# Reading a minibinder's interface with a CARD protein

The target is a CARD domain-containing protein from Plectus sambesii, and the sequence shown may be just one domain of it.

Target sequence: MDEINKRTLQLSTEMLVNDLLLSEAGIYAEMEAIPKINELLNQVEQKEKNESRKAAVEYLLAELQQFSNAAYHIFMDAIEKTGQKDIADKIIKEIRPNAVHLVLQEKKAKSG

Starting minibinder, 70 residues: MTKEEKKEKMEEAAKKIIKKEKGEEEVEKFEKVMKSAKGRLKLEDIVELVVELVGEEAKEELEKILEKLQ

Predicted complex (target, then binder):
């Protein structure tokens, strides 16, 4: 996925680890639309069951960055659809603008 | 041509390719992804999605279409 989308997930990780609900909110069903996601979702679900929700969220966010931009947008839609719109709004309205700024700043530093 | 018109043409081309290579069931998967993305995908993202669904053999045809729409 694009650097802005990756950076947005990276900057959101602390909040998502603390606040994002997985099985409890039914997010896995909403993420099944992502191409080739089923094995990852099975692994995340097993981590939630066997370790913790927080460990599962960390694992999901690390691995999801290897997926497409479509995966990013479906994940954001899944958060909203599972009754967690306040989380989605924070990412879109507060965190993503910072990610955009940082990515552009990094590109200028490399060219400059 | 507007960005919306370009996306509509790319989506139509994508559905034809998916139907030809994989069939109508895979077209339905593509349509679900497009609906969930709520119009946020760029033309290049749609190419990536179709390649994920069909495989690399679709890439050359889709990139030709992408060039024509830009």
């Amino acid at each position: 996925m694009d650097e802005i989308n990756k950076r947005t997930l990276q900057l959101s990780t602390e909040m998502l680890v603390n606040d994002l609900l997985l099985s409890e909110a039914g997010i896995y069903a909403e993420m099944e639309a992502i191409p080739k996601i089923n094995e990852l979702l099975n692994q995340v679900e097993q981590k939630e069951k066997n370790e913790s929700r927080k460990a599962a969220v960390e694992y999901l966010l690390a691995e999801l960055q290897q997926f497409s931009n479509a995966a990013y947008h479906i994940f954001m839609d899944a958060i909203e659809k599972t009754g967690q719109k306040d989380i989605a709004d924070k990412i879109i309205k507060e965190i993503r603008p910072n990610a955009v700024h940082l990515v552009l700043q990094e590109k200028k530093a490399k060219s400059g | 041509m507007t960005k919306e018109e370009k996306k509509e043409k790319m989506e139509e081309a994508a559905k034809k390719i998916i139907k030809k290579e994989k069939g109508e069931e895979e077209v339905e998967k593509f349509e679900k992804v497009m609906k969930s993305a709520k119009g946020r995908l760029k033309l290049e993202d749609i190419v990536e999605l179709v390649v994920e669904l069909v495989g690399e053999e679709a890439k050359e045809e889709l990139e030709k279409i992408l060039e024509k729409l830009q």

The starting site spans the target's Pro35, a stretch from Ser68 to Glu80, and Asp2. The binder meets it with helices 2 and 3 and the loop between them. All structures and changes in binding here are computed, not measured. Each round mutates the best design so far, called the baseline, and is compared with it.

## Polar positions on helices 2 and 3

Problem: Suppose D45S/E48D/E52K were introduced into the binder. What would happen to its predicted binding?

Solution: It would probably weaken greatly, so the baseline stays. In the baseline, binder Asp45 hydrogen-bonds to target Asn69, while binder Glu48 and Glu52 rest on target Ser68 and Pro35. The variant shortens two side chains and reverses the charge of the third. It cannot be placed reliably on the target, so its new contacts are unknown.

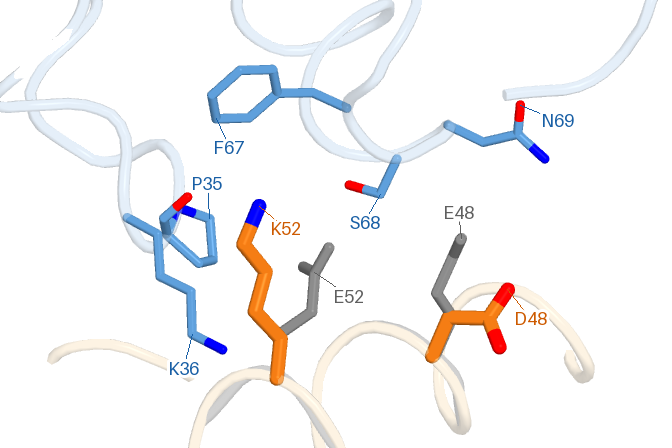
E52K and E48D, laid onto the earlier pose near target Pro35, Lys36 and Ser68, with old side chains gray, new ones orange and target residues blue. Each close-up shows one of several predicted models, with close polar atoms joined by dashes; some don't hold up in repeat predictions, and the text doesn't count them.

Problem: Is the S36K variant predicted to bind the target more strongly?

Solution: Yes, it appears to, and it becomes the baseline. Binder Ser36 on helix 2 only grazes the target. Lysine reaches far enough to form salt bridges with target Glu30 and Asp77 and to lie against Ala33 and Ile74. These gains presumably outweigh its closeness to the like-charged target Lys81.

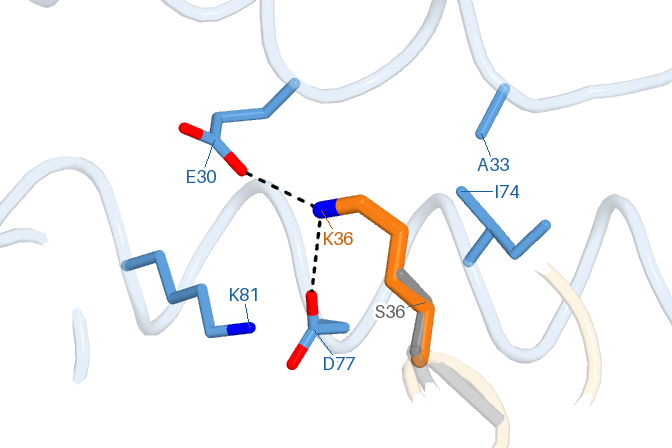
S36K beside target Glu30, Ala33, Ile74, Asp77 and Lys81.

## The surface around target Pro35 and Ala70

Problem: Say what L41F/L53I/L66I is predicted to do to the interaction with the target.

Solution: It loosens the interaction severely and is dropped. Binder Leu41 in the loop ordinarily sits on target Ala70, and binder Leu53 on target Pro35; Leu66 on helix 4 makes no lasting contact. All the replacements are nonpolar, which suggests a problem of shape, but no dependable complex emerges to show where.

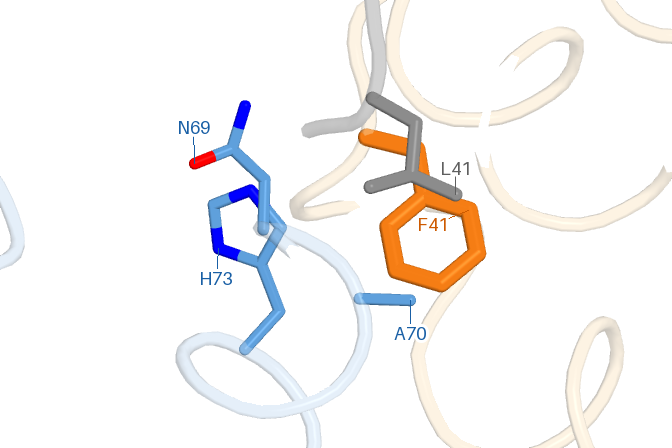
L41F near target Asn69, Ala70 and His73.

Problem: Suppose L53F were introduced. How would predicted binding respond?

Solution: It would probably weaken, and the baseline holds. Phenylalanine on helix 3 covers target Pro35, as leucine does. Elsewhere, binder Val33, Leu49 and Glu52 gain contacts, while binder Lys36 leaves target Ala33 and binder Lys38 loses its salt bridge to target Glu80. This mixed exchange does not clearly explain the decline.

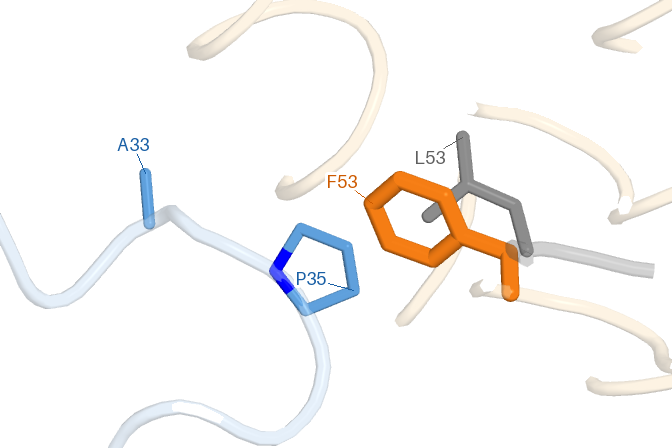
L53F beside target Ala33 and Pro35.

Problem: Is the K32L/V33W/K38N variant predicted to bind more strongly?

Solution: No, it appears to bind more weakly and is set aside. On helix 2, binder Val33 touches target Ile74; tryptophan also reaches Pro35 and Ala33, hydrogen-bonding to the latter's backbone. However, binder Leu32 only brushes target Ala33, where lysine fits against it, and neutral Asn38 gives up the salt bridges to target Asp77 and Glu80. The losses may outweigh the larger ring's gains.

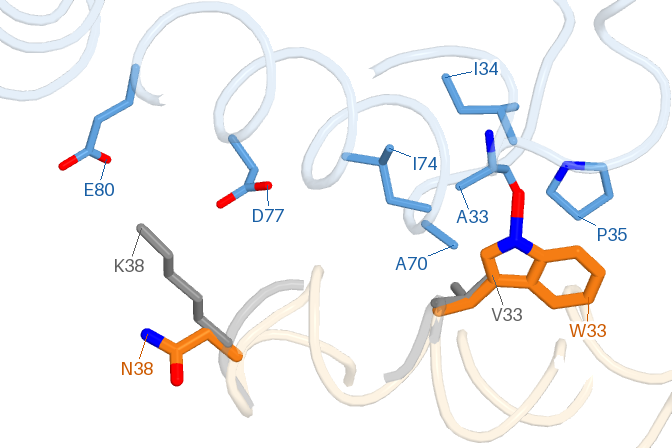
V33W and K38N with target Ala33, Pro35, Ile74, Asp77 and Glu80.

Problem: Say what L41Q/L49V/E52T does to the modelled interaction.

Solution: It loosens it sharply, so the baseline is unchanged. Polar glutamine replaces the binder leucine on target Ala70, and shorter, branched side chains replace two that touch target Pro35. Lost nonpolar packing is a plausible cause, although the variant's placement is too uncertain to confirm it.

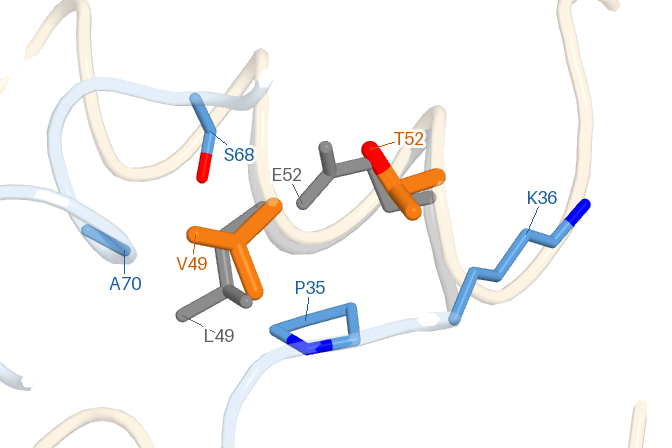
E52T and L49V near target Pro35, Lys36, Ser68 and Ala70.

Problem: Suppose A37V/L49V were introduced. What would happen to predicted binding?

Solution: It would likely improve, and both mutations are carried forward. Binder Ala37 on helix 2 scarcely reaches target His73, whereas valine nestles against Ala70, His73 and Ile74. Binder Val49 keeps only a light touch on target Pro35. Binder Leu41 adds contact with target Asn69, and binder Lys42 pairs with target Asp2, though the Lys38 bridge to target Glu80 goes. Filling space at position 37 is an attractive explanation, but neither mutation is tested alone.

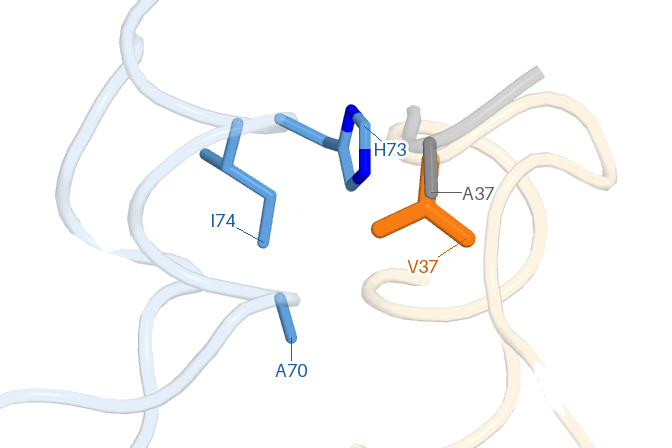
A37V beside target Ala70, His73 and Ile74.

Problem: Is the E8D/K9I/L53F variant predicted to bind more strongly?

Solution: Yes, it appears to, and all three mutations join the baseline. Positions 8 and 9 on binder helix 1 make no steady target contact before or after. The binder shifts, and its Phe53 covers target Ile34 as well as Pro35. Binder Val33 moves from target Pro35 and Ile74 to Ala33 and Ile34. Binder Arg40 gains a salt bridge to target Asp77, while binder Lys36 loses a hydrogen bond to the target Glu30 backbone. Since L53F alone fares worse on an earlier baseline, its value seems to depend on the accompanying sequence and pose.

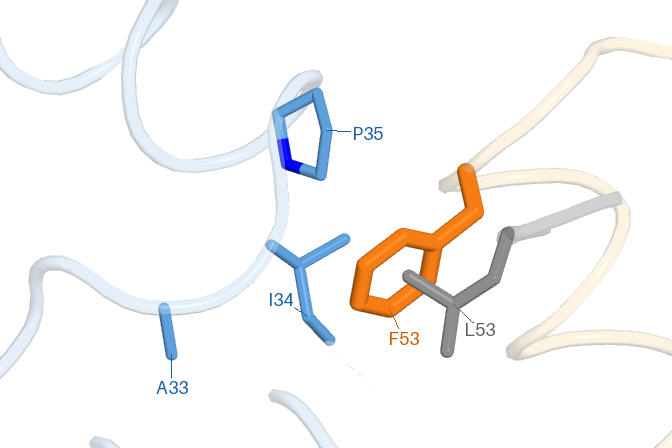
L53F with target Ala33, Ile34 and Pro35.

## Binder Glu52 and the target's Ser68 loop

Problem: Say what V33N/E52Y is predicted to do to the interaction.

Solution: It loosens it drastically and is not kept. Binder Glu52 now lies against target Lys36, Phe67 and Ser68, hydrogen-bonding to both the backbone and side chain of Ser68. Tyrosine is bulkier and lacks the carboxylate, while asparagine puts a polar group where binder Val33 meets target Ala33 and Ile34. Either could hurt, and no trustworthy pose is found.

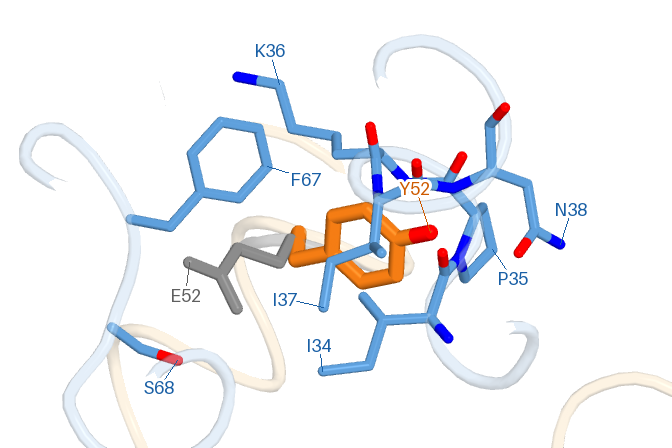
E52Y, laid onto the earlier pose near target Lys36, Phe67 and Ser68.

Problem: Suppose V33A/E52S were introduced. How would predicted binding change?

Solution: It would probably weaken a great deal, and the baseline stands. Alanine at binder position 33 keeps target Ala33 but loses Ile34. Binder Ser52 merely skims the surface, without the hydrogen bonds to target Ser68. Binder Lys36 regains salt bridges to target Glu30 and Asp77 as binder Arg40 loses its own. Both new side chains seem too short to preserve the fit.

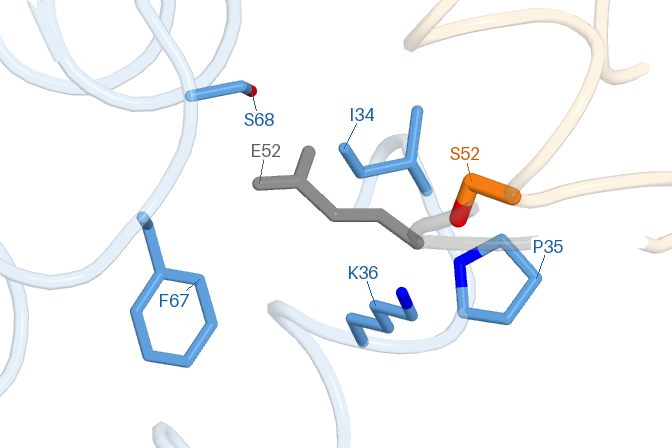
E52S near target Ile34, Pro35, Lys36, Phe67 and Ser68.

Problem: Is the E26Y/E52L/F53Y variant predicted to bind more strongly?

Solution: No, it appears far weaker and is discarded. Binder Glu26 on helix 2 has only a glancing contact with target Pro35. Leucine at 52 cannot reproduce glutamate's hydrogen bonds to target Ser68, and tyrosine at 53 adds a hydroxyl to the ring on target Ile34 and Pro35. With the docking uncertain, these remain suspected causes.

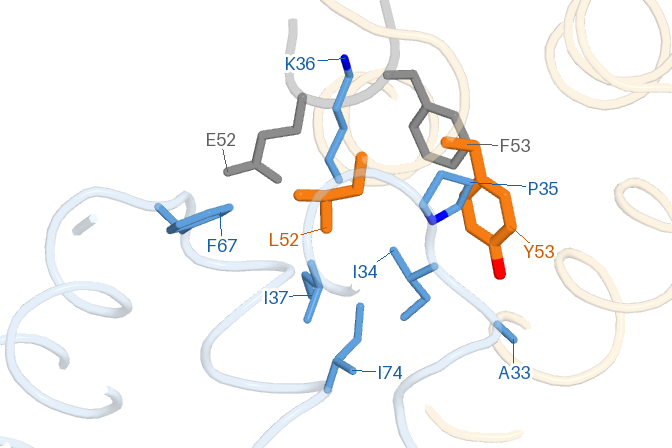
E52L and F53Y near target Ile34, Pro35, Lys36 and Phe67.

## The target's His73 helix and nearby loops

Problem: Say what E28K/R40Y/L66K does to the modelled interaction.

Solution: It loosens it greatly, leaving the baseline in place. Binder positions 28 and 66 have no steady target contact in either form. Tyrosine at binder position 40 still leans on target His73 but cannot make arginine's salt bridge to Asp77. Binder Lys42 also parts from target Asp2, and binder Glu52 from target Lys36 and Phe67. Lost charge pairing may matter, though the other two mutations could disturb the binder's fold.

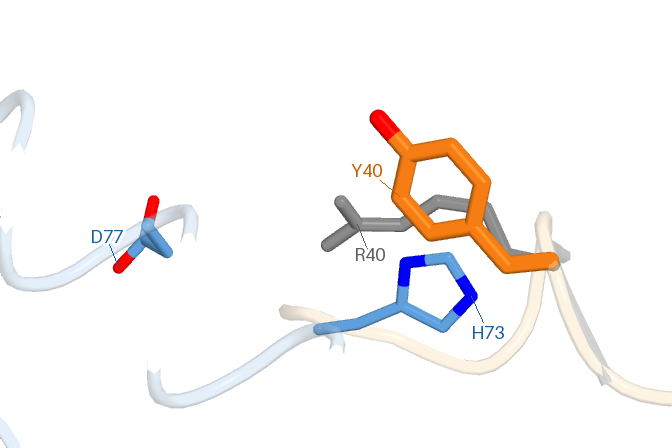
R40Y beside target His73 and Asp77.

Problem: Suppose R40N/D45Y were introduced. What would happen to predicted binding?

Solution: It would probably weaken markedly, so neither mutation is kept. Asparagine lacks the reach and charge that binder Arg40 offers target Asp77. Replacing binder Asp45 removes a like charge near target Asp2, but also puts a large ring in place of the hydrogen-bond partner of target Asn69. The variant has no credible placement from which to separate these effects.

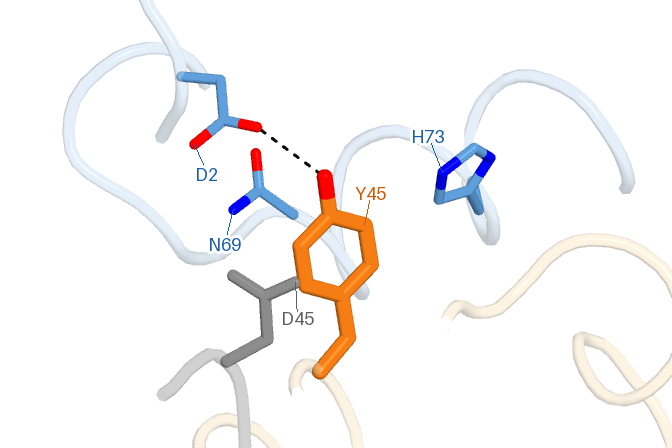
D45Y near target Asp2, Asn69 and His73.

Problem: Is the F53Y variant predicted to bind more strongly?

Solution: No, it appears to bind more weakly, and Phe53 stays. Both rings pack against target Ile34 and Pro35, so the contacts do not explain the difference. Tyrosine's hydroxyl may be costly to strip of water beside this nonpolar patch.

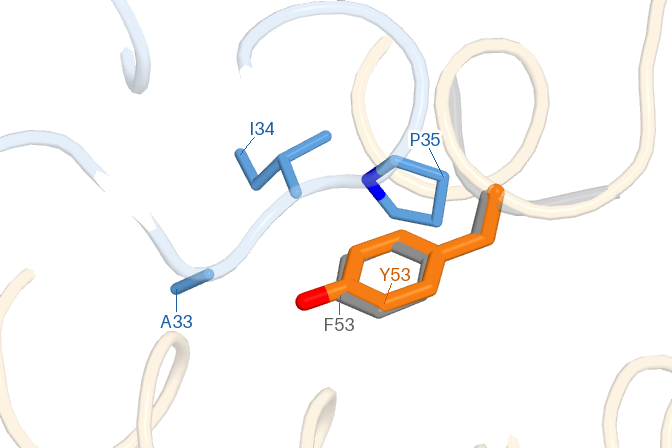
F53Y beside target Ala33, Ile34 and Pro35.

Problem: Say what K29N/V49A/F53Y is predicted to do to the interaction.

Solution: It loosens it substantially and is dropped. Binder positions 29 and 49 touch the target only lightly before and after. Binder Tyr53 keeps its packing and hydrogen-bonds to the backbone of target Ala33. Helix 2 gains some contacts, but binder Arg40 and Lys42 lose their salt bridges, and binder Leu41 leaves target Asn69. The new contacts apparently fail to compensate.

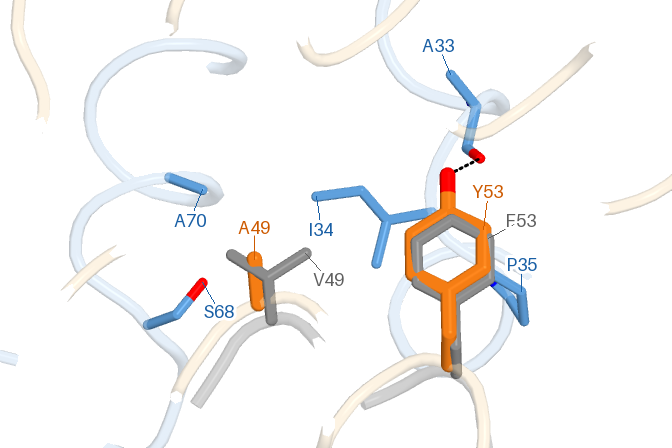
F53Y and V49A with target Ala33, Ile34, Pro35, Ser68 and Ala70.

Problem: Suppose L41M/E52M were introduced. How would predicted binding respond?

Solution: It would probably weaken greatly, and the baseline remains. Flexible methionine replaces the branched binder Leu41 on target Asn69 and Ala70. At position 52 it offers glutamate's reach without the carboxylate that bonds to target Ser68. No reliable complex is obtained, so either change could be responsible.

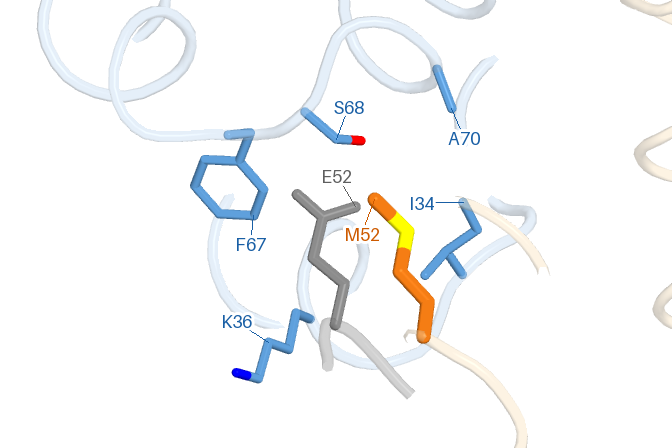
E52M near target Ile34, Lys36, Phe67, Ser68 and Ala70.

## What this target wants from a binder

The best design carries E8D/K9I/S36K/A37V/L49V/L53F. It is predicted to bind far better than the start, with a confidently modelled interface.

Final sequence: MTKEEKKDIMEEAAKKIIKKEKGEEEVEKFEKVMKKVKGRLKLEDIVEVVVEFVGEEAKEELEKILEKLQ

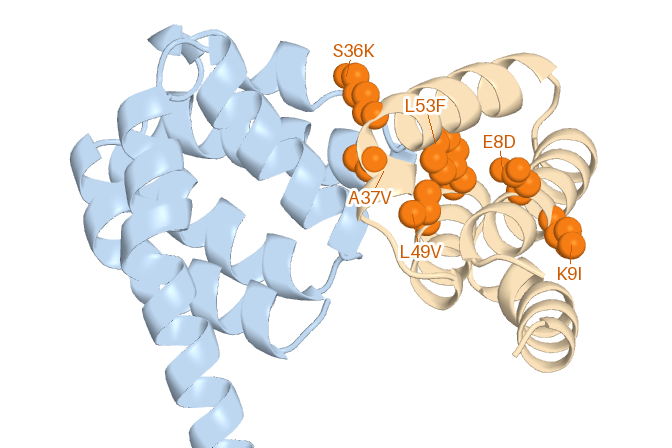
The whole final complex, with the target pale blue, the binder pale orange and side chains that differ from the start as orange spheres.

The predictions favor nonpolar cover for target Ala33, Ile34 and Pro35, supplied by binder Val33 and Phe53, and a leucine at binder position 41 against target Asn69 and Ala70. Phenylalanine at 53 is preferred to tyrosine, but beats leucine only in combination with other changes.

Around that packing, they favor binder Glu52 hydrogen-bonded to target Ser68, Asp45 to target Asn69, and the positive Arg40 and Lys42 paired with target Asp77 and Asp2. Binder Lys36 and Val37 arrive in improving rounds, but their early contacts do not hold steadily in the final pose, so their present contribution is uncertain.

The predictions argue against a hydroxyl on the ring at 53 and against replacing binder Val33, Arg40, Leu41, Asp45 or Glu52. Every variant altering one of those five fares worse, though always with other mutations present, so the evidence supports the arrangement as a whole more firmly than any single member.